Side-chain substitutions in a nanobody designed against a bacterial CoA-binding domain-containing protein

The starting design was a 117-residue nanobody (VHH), modelled with its CDR2 and CDR3 loops against a bacterial CoA-binding domain-containing protein.

Target, possibly one domain of the full protein: MLIKGKSKEDKKEKVIISFIQKLGIVCLRSLEEYIKKSKIVKCYIIIPHPPHPNVINYAKNIGIVEMVFSSDFKKKIEEIKKIHSDSIIEIIDLEDFGEKNFMRDAV

Starting design: EVQLVESGGGLVQPGGSLTLSCAASGFTVSSNDMAWYRQAPGKKRELVAFIGLRGKTKYMDSVKGRFTISRDNAKNSVYLQMNSLRAEDTAVYYCAADLTDTGTISWGQGTLVTVSS

Backbone model:
């Protein structure tokens, strides 16, 4: 645990837990740009049903994006938070995402 | 057949206003996320404004407070109200539909907005 002149929060891994009912390419492009601006090591997209294969392929090409299929967003969010208890977690409703398109560091 | 037809572009002075319109056919704007993109010469096409199924809106930082996206379900149309225009807003503006059923974006032909003295 070495900190090179920075706080422990600056060195923590950042994880996005996101959710949406239906996922399209525009939303994915916005998420991808947000990821590129941030030090994000993993991004989950919780969605009740698999989207079109084109959307799945786009998400796969981002590299750190994992789709999780569940209609119970709250329960799945809490499960993922437990896996990443030592991470900075940002929870994003992807239907709201554009209004919060700037990086928001969690404390 | 899915079509998007933009209109309302033109030449305007800095500080001026324009309203862009996007008439949709072959699908309903109420059932799809809709967006406006723009592309300036020599630059990549970028997302300007987005309106989701629940009516929530999203904007790029440089246009927040100046641009407003809206939807008129009765006319199956989407609008972009652009106020306090700046030279940096000069671009071709494209209406886009996020067609989740096909996993694609449908694009209009574009409408040119030029902001110049």
């Amino acid at each position: 645990m070495l900190i090179k002149g920075k706080s422990k929060e600056d060195k923590k891994e950042k994880v996005i837990i996101s959710f949406i009912q239906k996922l399209g390419i525009v939303c994915l492009r916005s998420l991808e740009e947000y990821i590129k601006k941030s030090k994000i090591v993993k991004c989950y997209i919780i969605i009740p049903h698999p989207p079109h294969p084109n959307v799945i392929n786009y998400a796969k090409n981002i590299g750190i994006v994992e789709m999780v299929f569940s209609s119970d967003f709250k329960k799945k969010i809490e499960e993922i938070k437990k896996i990443h208890s030592d991470s900075i977690i940002e929870i994003i409703d992807l239907e709201d995402f554009g209004e919060k398109n700037f990086m928001r560091d969690a404390v | 057949e899915v079509q998007l037809v933009e209109s309302g572009g033109g030449l305007v002075q800095p500080g001026g206003s324009l309203t862009l319109s996007c008439a949709a056919s072959g699908f309903t704007v109420s059932s799809n996320d809709m967006a406006w993109y723009r592309q300036a010469p020599g630059k990549k096409r970028e997302l300007v404004a987005f309106i989701g199924l629940r009516g929530k809106t999203k904007y790029m930082d440089s246009v927040k407070g100046r641009f407003t996206i809206s939807r008129d379900n009765a006319k199956n149309s989407v609008y972009l109200q652009m106020n306090s225009l700046r030279a940096e807003d000069t671009a071709v503006y494209y209406c886009a539909a996020d067609l989740t059923d096909t996993g694609t974006i449908s694009w209009g032909q574009g409408t040119l907005v030029t902001v110049s003295s």

Residues are numbered sequentially along each chain, without an antibody numbering scheme. Binder F50, D98 and I105 gathered around target V26 at the start of a helix, and binder T102 made a backbone hydrogen bond to target N54. The basic CDR2 residues R54, K56 and K58, with framework K64, faced an acidic target loop spanning D93 to E99. All structures and effects described here came from computational prediction, and none was confirmed by experiment. Each variant was built on and compared with the best design so far, called the template.

The pair D33M and K58R was computed to be roughly neutral. In CDR1, methionine only grazed target L94, where aspartate had made no stable contact. At binder position 58, arginine kept target F97 and E99, gave up L94 and D96, and reached G98 and M103. These changes, with new contacts elsewhere to target L23, C27 and E95, brought no net benefit, and the starting design remained the template.

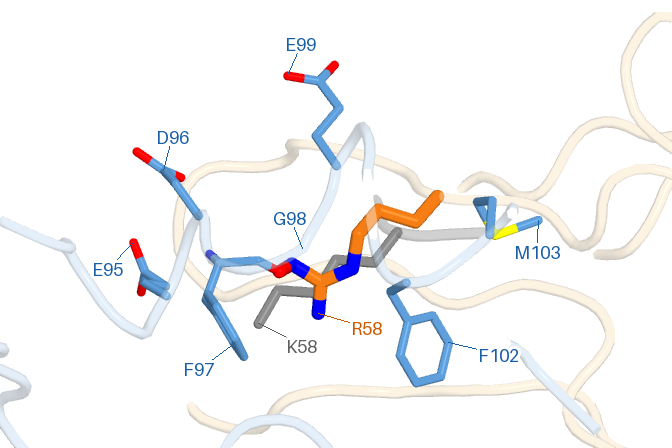
K58R beside target E95 to E99, F102 and M103, with the old side chain in gray, the new one in orange and target residues in blue. Only one of the repeated predictions is pictured each time, with dashes for its possible hydrogen bonds; the text follows the consensus of the predictions, so the two can differ.

Combining D98F and G103Y in CDR3 was computed to be strongly unfavorable. The variant could not be placed reliably on the target. In the template, binder D98 hydrogen-bonded to the backbone of target I25 and V26, which a phenylalanine side chain cannot do, and binder G103 lay close to target I25, H52, N54 and V55. Lost hydrogen bonds, crowding or both may have been responsible.

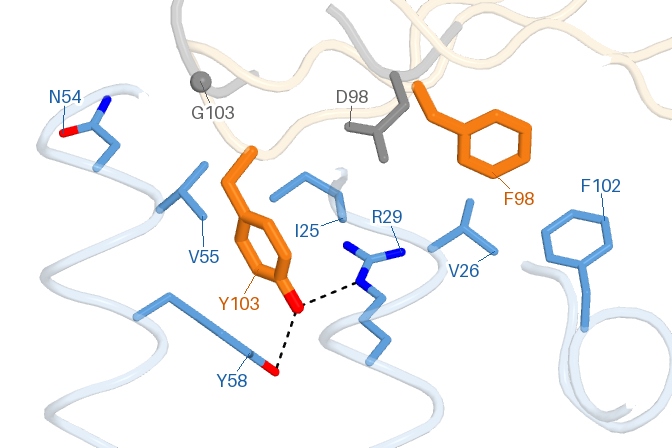
D98F and G103Y with nearby target residues, including I25, V26, N54 and V55.

T100Y, also in CDR3, was computed to be strongly favorable. Threonine had only brushed target K22, L23, G24 and H52, whereas tyrosine packed against K22, L23 and G24. The broad aromatic ring probably covered a stretch of loop that the short threonine could hardly reach. This variant became the template.

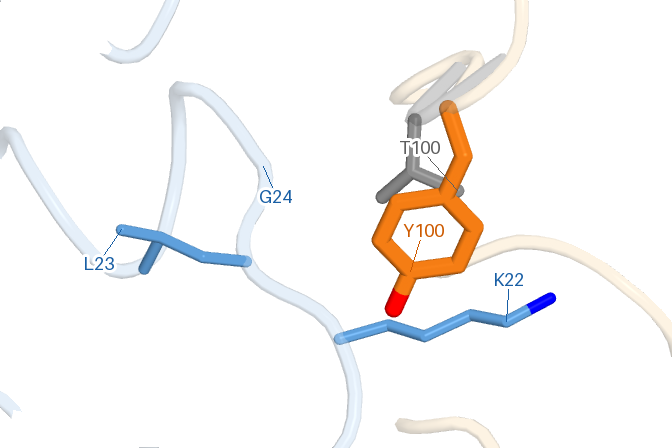
T100Y beside target K22, L23 and G24.

In CDR2, G52S with K58R was computed to be favorable. Glycine had made scant contact with target E95, while serine packed against it and formed a hydrogen bond, a natural role for a hydroxyl beside a carboxylate. Arginine stayed on target F97, exchanging the lysine's D96 contact and F97 backbone hydrogen bond for packing on G98 and a hydrogen bond to S30. Binder L53 lost its packing on target K22. Neither substitution was tested alone, so the gain belonged to the pair, and both joined Y100 in the template.

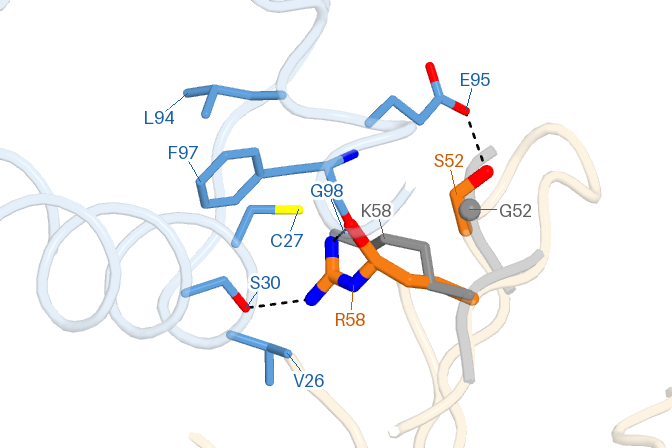
G52S and K58R among target residues including S30, E95, F97 and G98.

The variant carrying K56F and G103N was computed to be strongly unfavorable. No dependable binding geometry emerged. Phenylalanine removed the charge that binder K56 had used in a salt bridge with target D96, and asparagine added a side chain near target H52, N54 and V55. This variant alone could not separate the two effects.

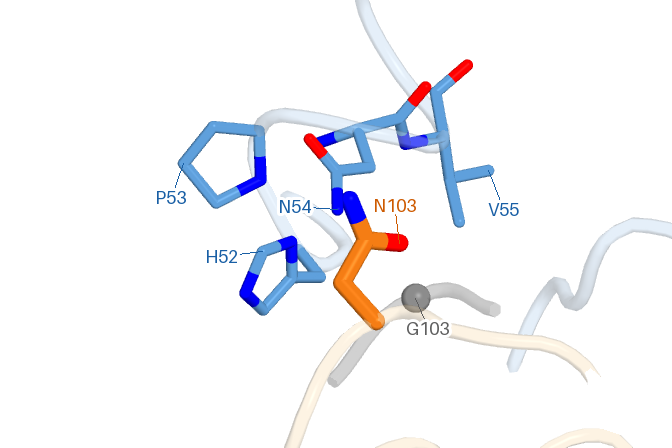
G103N laid onto the template's pose, near target H52, P53, N54 and V55.

Together, L53G and T102L were computed to be unfavorable. Glycine at CDR2 position 53 gave up a marginal contact with target K22, while leucine at CDR3 position 102 preserved the backbone hydrogen bonds to target H52 and N54. These small differences did not clearly explain the result.

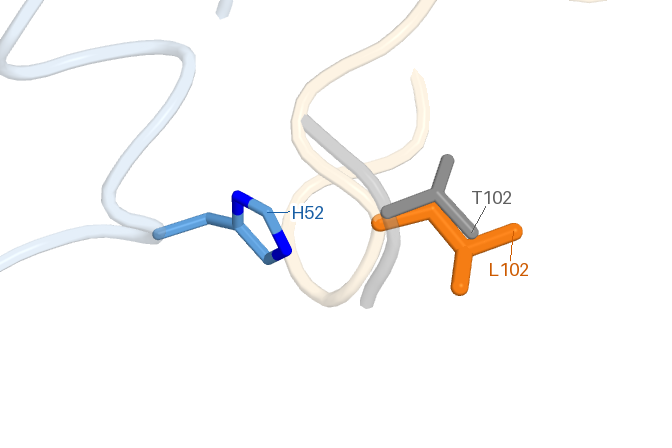
T102L beside target H52.

G103N on its own was computed to be strongly unfavorable. The complex was no longer predicted with confidence, so this substitution was enough to disrupt the model without K56F. The glycine's light contacts with target I25, H52, N54 and V55 may have marked a gap too narrow for a side chain. Alternatively, CDR3 may have needed a backbone conformation that glycine adopts most easily.

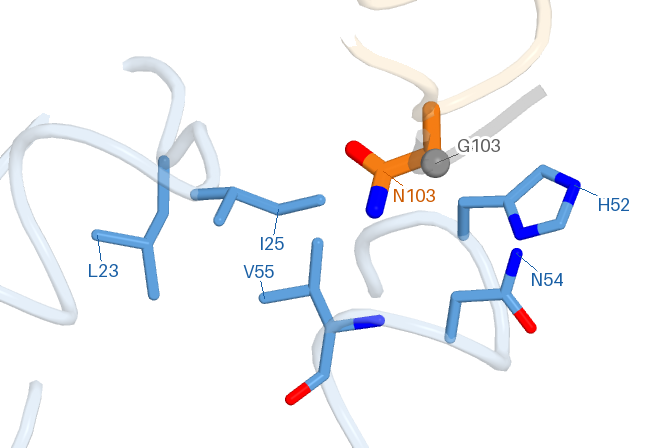
G103N with target L23, I25, H52, N54 and V55.

Pairing F50L with G103V was computed to be strongly unfavorable. The nanobody's placement became uncertain. Leucine replaced a CDR2 ring that had rested on target V26 and C27, and valine put a branched side chain at the apparently confined glycine site. Loss of the glycine might have sufficed, leaving the cost of F50L unknown.

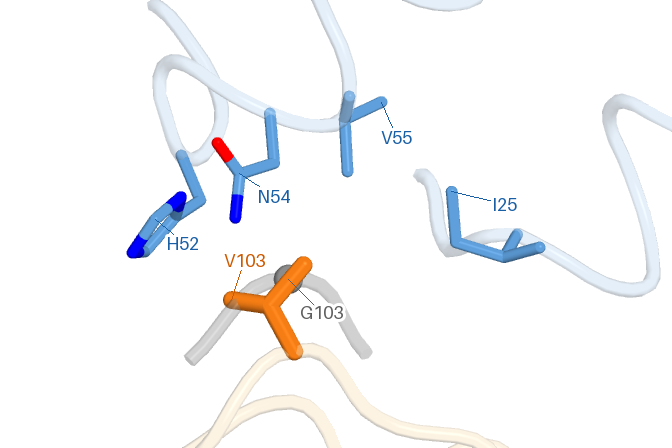
G103V with target I25, H52, N54 and V55.

The CDR3 substitutions D98L and T102D were computed to be strongly unfavorable as a pair. They yielded no reliable complex. Leucine resembles aspartate in shape, but its side chain cannot accept hydrogen bonds from the backbone of target I25 and V26. The new negative charge at binder position 102, near target H52 and N54, may also have contributed.

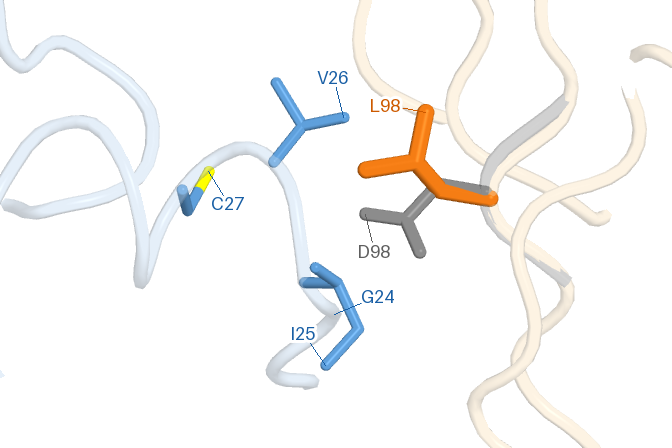
D98L laid onto the template's pose, beside target G24, I25, V26 and C27.

The single substitution Y100V was computed to be strongly unfavorable. The tyrosine's packing on target K22, L23 and G24 gave way to glancing contacts with L23, G24 and H52. Valine is short and branched like the original threonine and behaved much like it, suggesting that this site needed reach and surface area more than hydrophobicity alone.

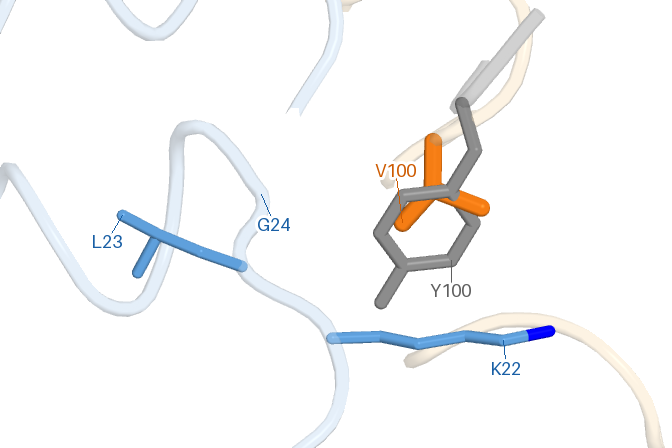
Y100V beside target K22, L23 and G24.

When Y100V was combined with G103N, the result was computed to be strongly unfavorable. Each had been costly alone, and neither compensated for the other. As with G103N by itself, the binding geometry was unresolved, so shrinking binder residue 100 apparently did nothing to accommodate the asparagine.

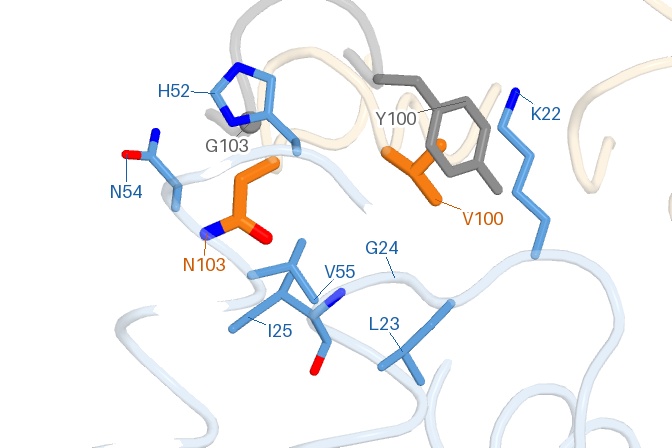
Y100V and G103N with target K22 to I25, H52, N54 and V55.

Introducing T102V and I105Y into CDR3 was computed to be strongly unfavorable. The predicted arrangement was too uncertain to assign contacts. Binder I105 had packed on target I25 and V26, where the larger tyrosine may not have fitted. Binder T102 had bonded to target H52 and N54 through its backbone, which valine could do in principle, although an effect of losing the hydroxyl could not be excluded.

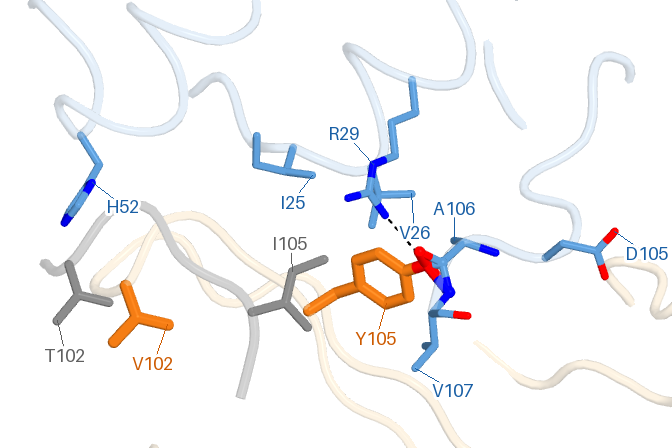
T102V and I105Y near target residues including I25, V26, R29 and H52.

F50I in CDR2 was computed to be unfavorable. Phenylalanine had spanned target V26 and C27, whereas isoleucine reached only V26, and binder R58 also lost its packing on target G98. A new salt bridge from binder K64 to target E99 and packing of binder I105 on target R29 did not make up the difference. The flat ring probably covered this nonpolar patch better than the smaller branched chain.

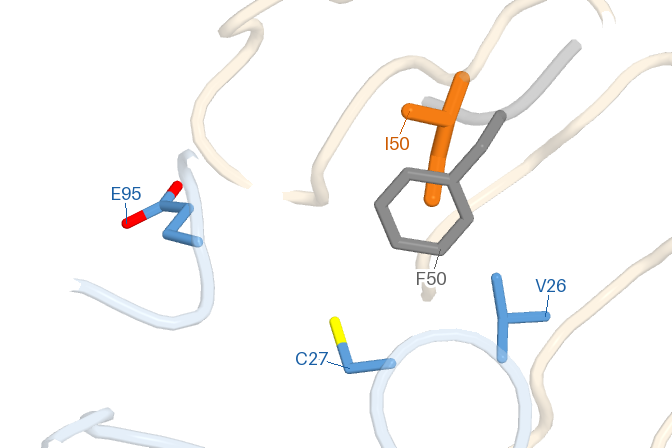
F50I with target V26, C27 and E95.

The neighboring substitutions T57S and R58E were computed to be strongly unfavorable. Binder residue 57 had no persistent target contact in either form. Glutamate at 58 lost the arginine's hydrogen bond to target S30 and its packing on F97 and G98, lying against D96 instead. Binder I105 gained contact with target R29, but the lost interactions and a negative charge beside an acidic loop probably dominated.

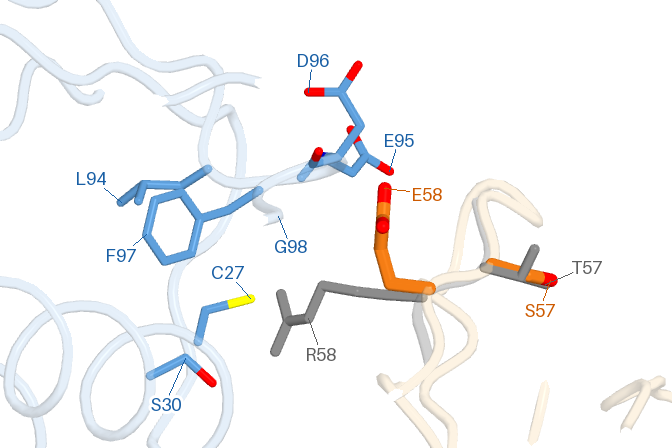
T57S and R58E with target C27, S30 and L94 to G98.

A variant with T57K and G103S was computed to be strongly unfavorable. It had no well-defined position on the target. Binder T57 had made no lasting contact, and every other replacement of G103 had ended the same way. Even serine may therefore have been unsuitable there, though the lysine's effect was not isolated.

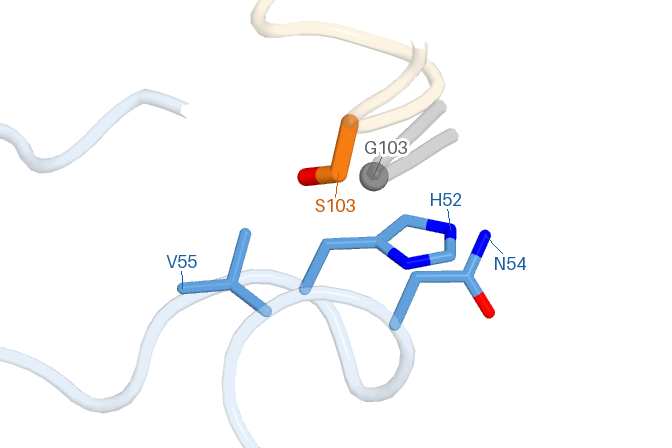
G103S beside target H52, N54 and V55.

D98I together with D101Q was computed to be strongly unfavorable. Isoleucine still packed on target G24 and V26, but lost the packing on I25 and the hydrogen bonds to the I25 and V26 backbone. Binder residue 101 merely skimmed target H52 before and after. The likelier cause was thus the loss of D98, since aspartate is well suited to capping the exposed backbone NH groups at the start of a helix. Binder R58 also lost its packing on target G98.

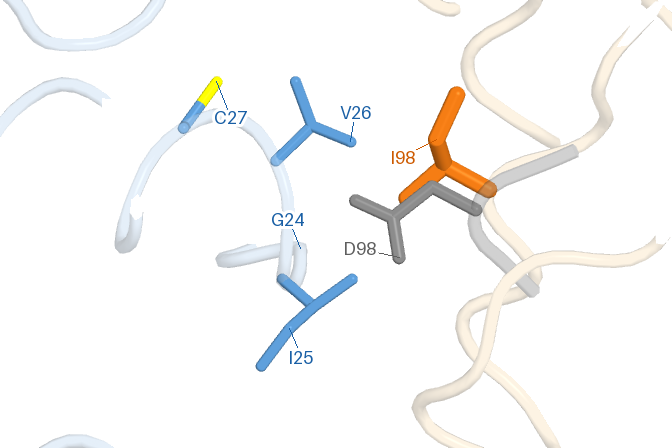
D98I beside target G24, I25, V26 and C27.

The combination of T57R and D101S was computed to be unfavorable. Arginine came just within reach of target E99, and serine kept the aspartate's faint contact with target H52. The clearer changes lay elsewhere: binder F50 traded target C27 for target F102, and binder S52 and K56 lost their packing on target E95 and D96, respectively. The pair may have shifted how CDR2 sat on the target.

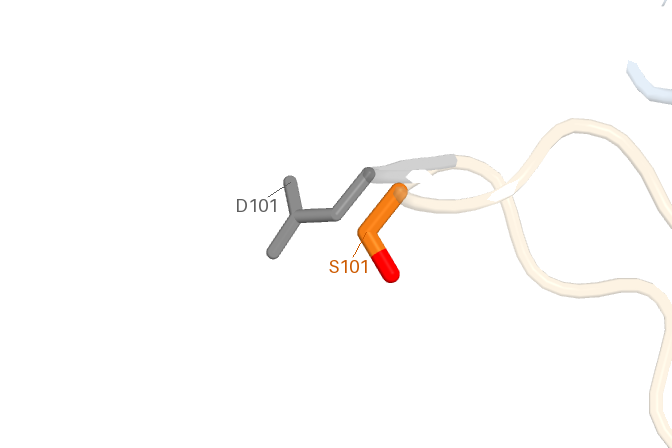
D101S on the binder, with no target residue close enough to be drawn.

The best design overall carried T100Y, G52S and K58R. It was computed to be far more favorable than the starting design, and its interface was predicted with confidence.

Final design: EVQLVESGGGLVQPGGSLTLSCAASGFTVSSNDMAWYRQAPGKKRELVAFISLRGKTRYMDSVKGRFTISRDNAKNSVYLQMNSLRAEDTAVYYCAADLYDTGTISWGQGTLVTVSS

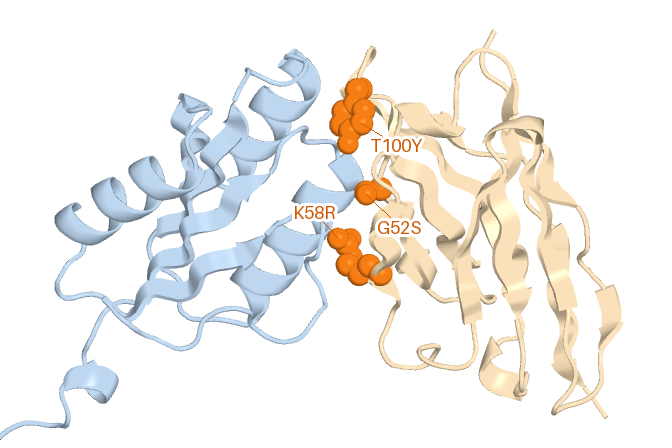
The whole final complex, with the target in pale blue, the binder in pale orange and the side chains that differ from the start as orange spheres.

Against this target, the predictions favor a binder that surrounds the start of the helix at target I25 to C27. Binder position 98 should supply an aspartate to hydrogen-bond to the backbone there, flanked by phenylalanine at 50 and isoleucine at 105 for nonpolar packing. A large aromatic side chain at binder 100, here tyrosine, covers target K22 to G24 and gave the clearest single gain. The backbone of binder T102 engages target H52 and N54, and binder 103 is best kept as glycine despite its sparse contacts.

Along the target's acidic loop, the predictions favor hydrogen-bond donors and positive charge in CDR2: serine at 52 and arginine at 54 for target E95, lysine at 56 for target D96, and arginine at 58 for target F97, G98 and nearby S30. On the binder, they disfavor asparagine at 103, short branched residues at 100 and isoleucine at 50. On the weaker evidence of paired substitutions, they also argue against other side chains at 103, hydrophobic residues at 98, negative charge at 58 and added bulk at 105.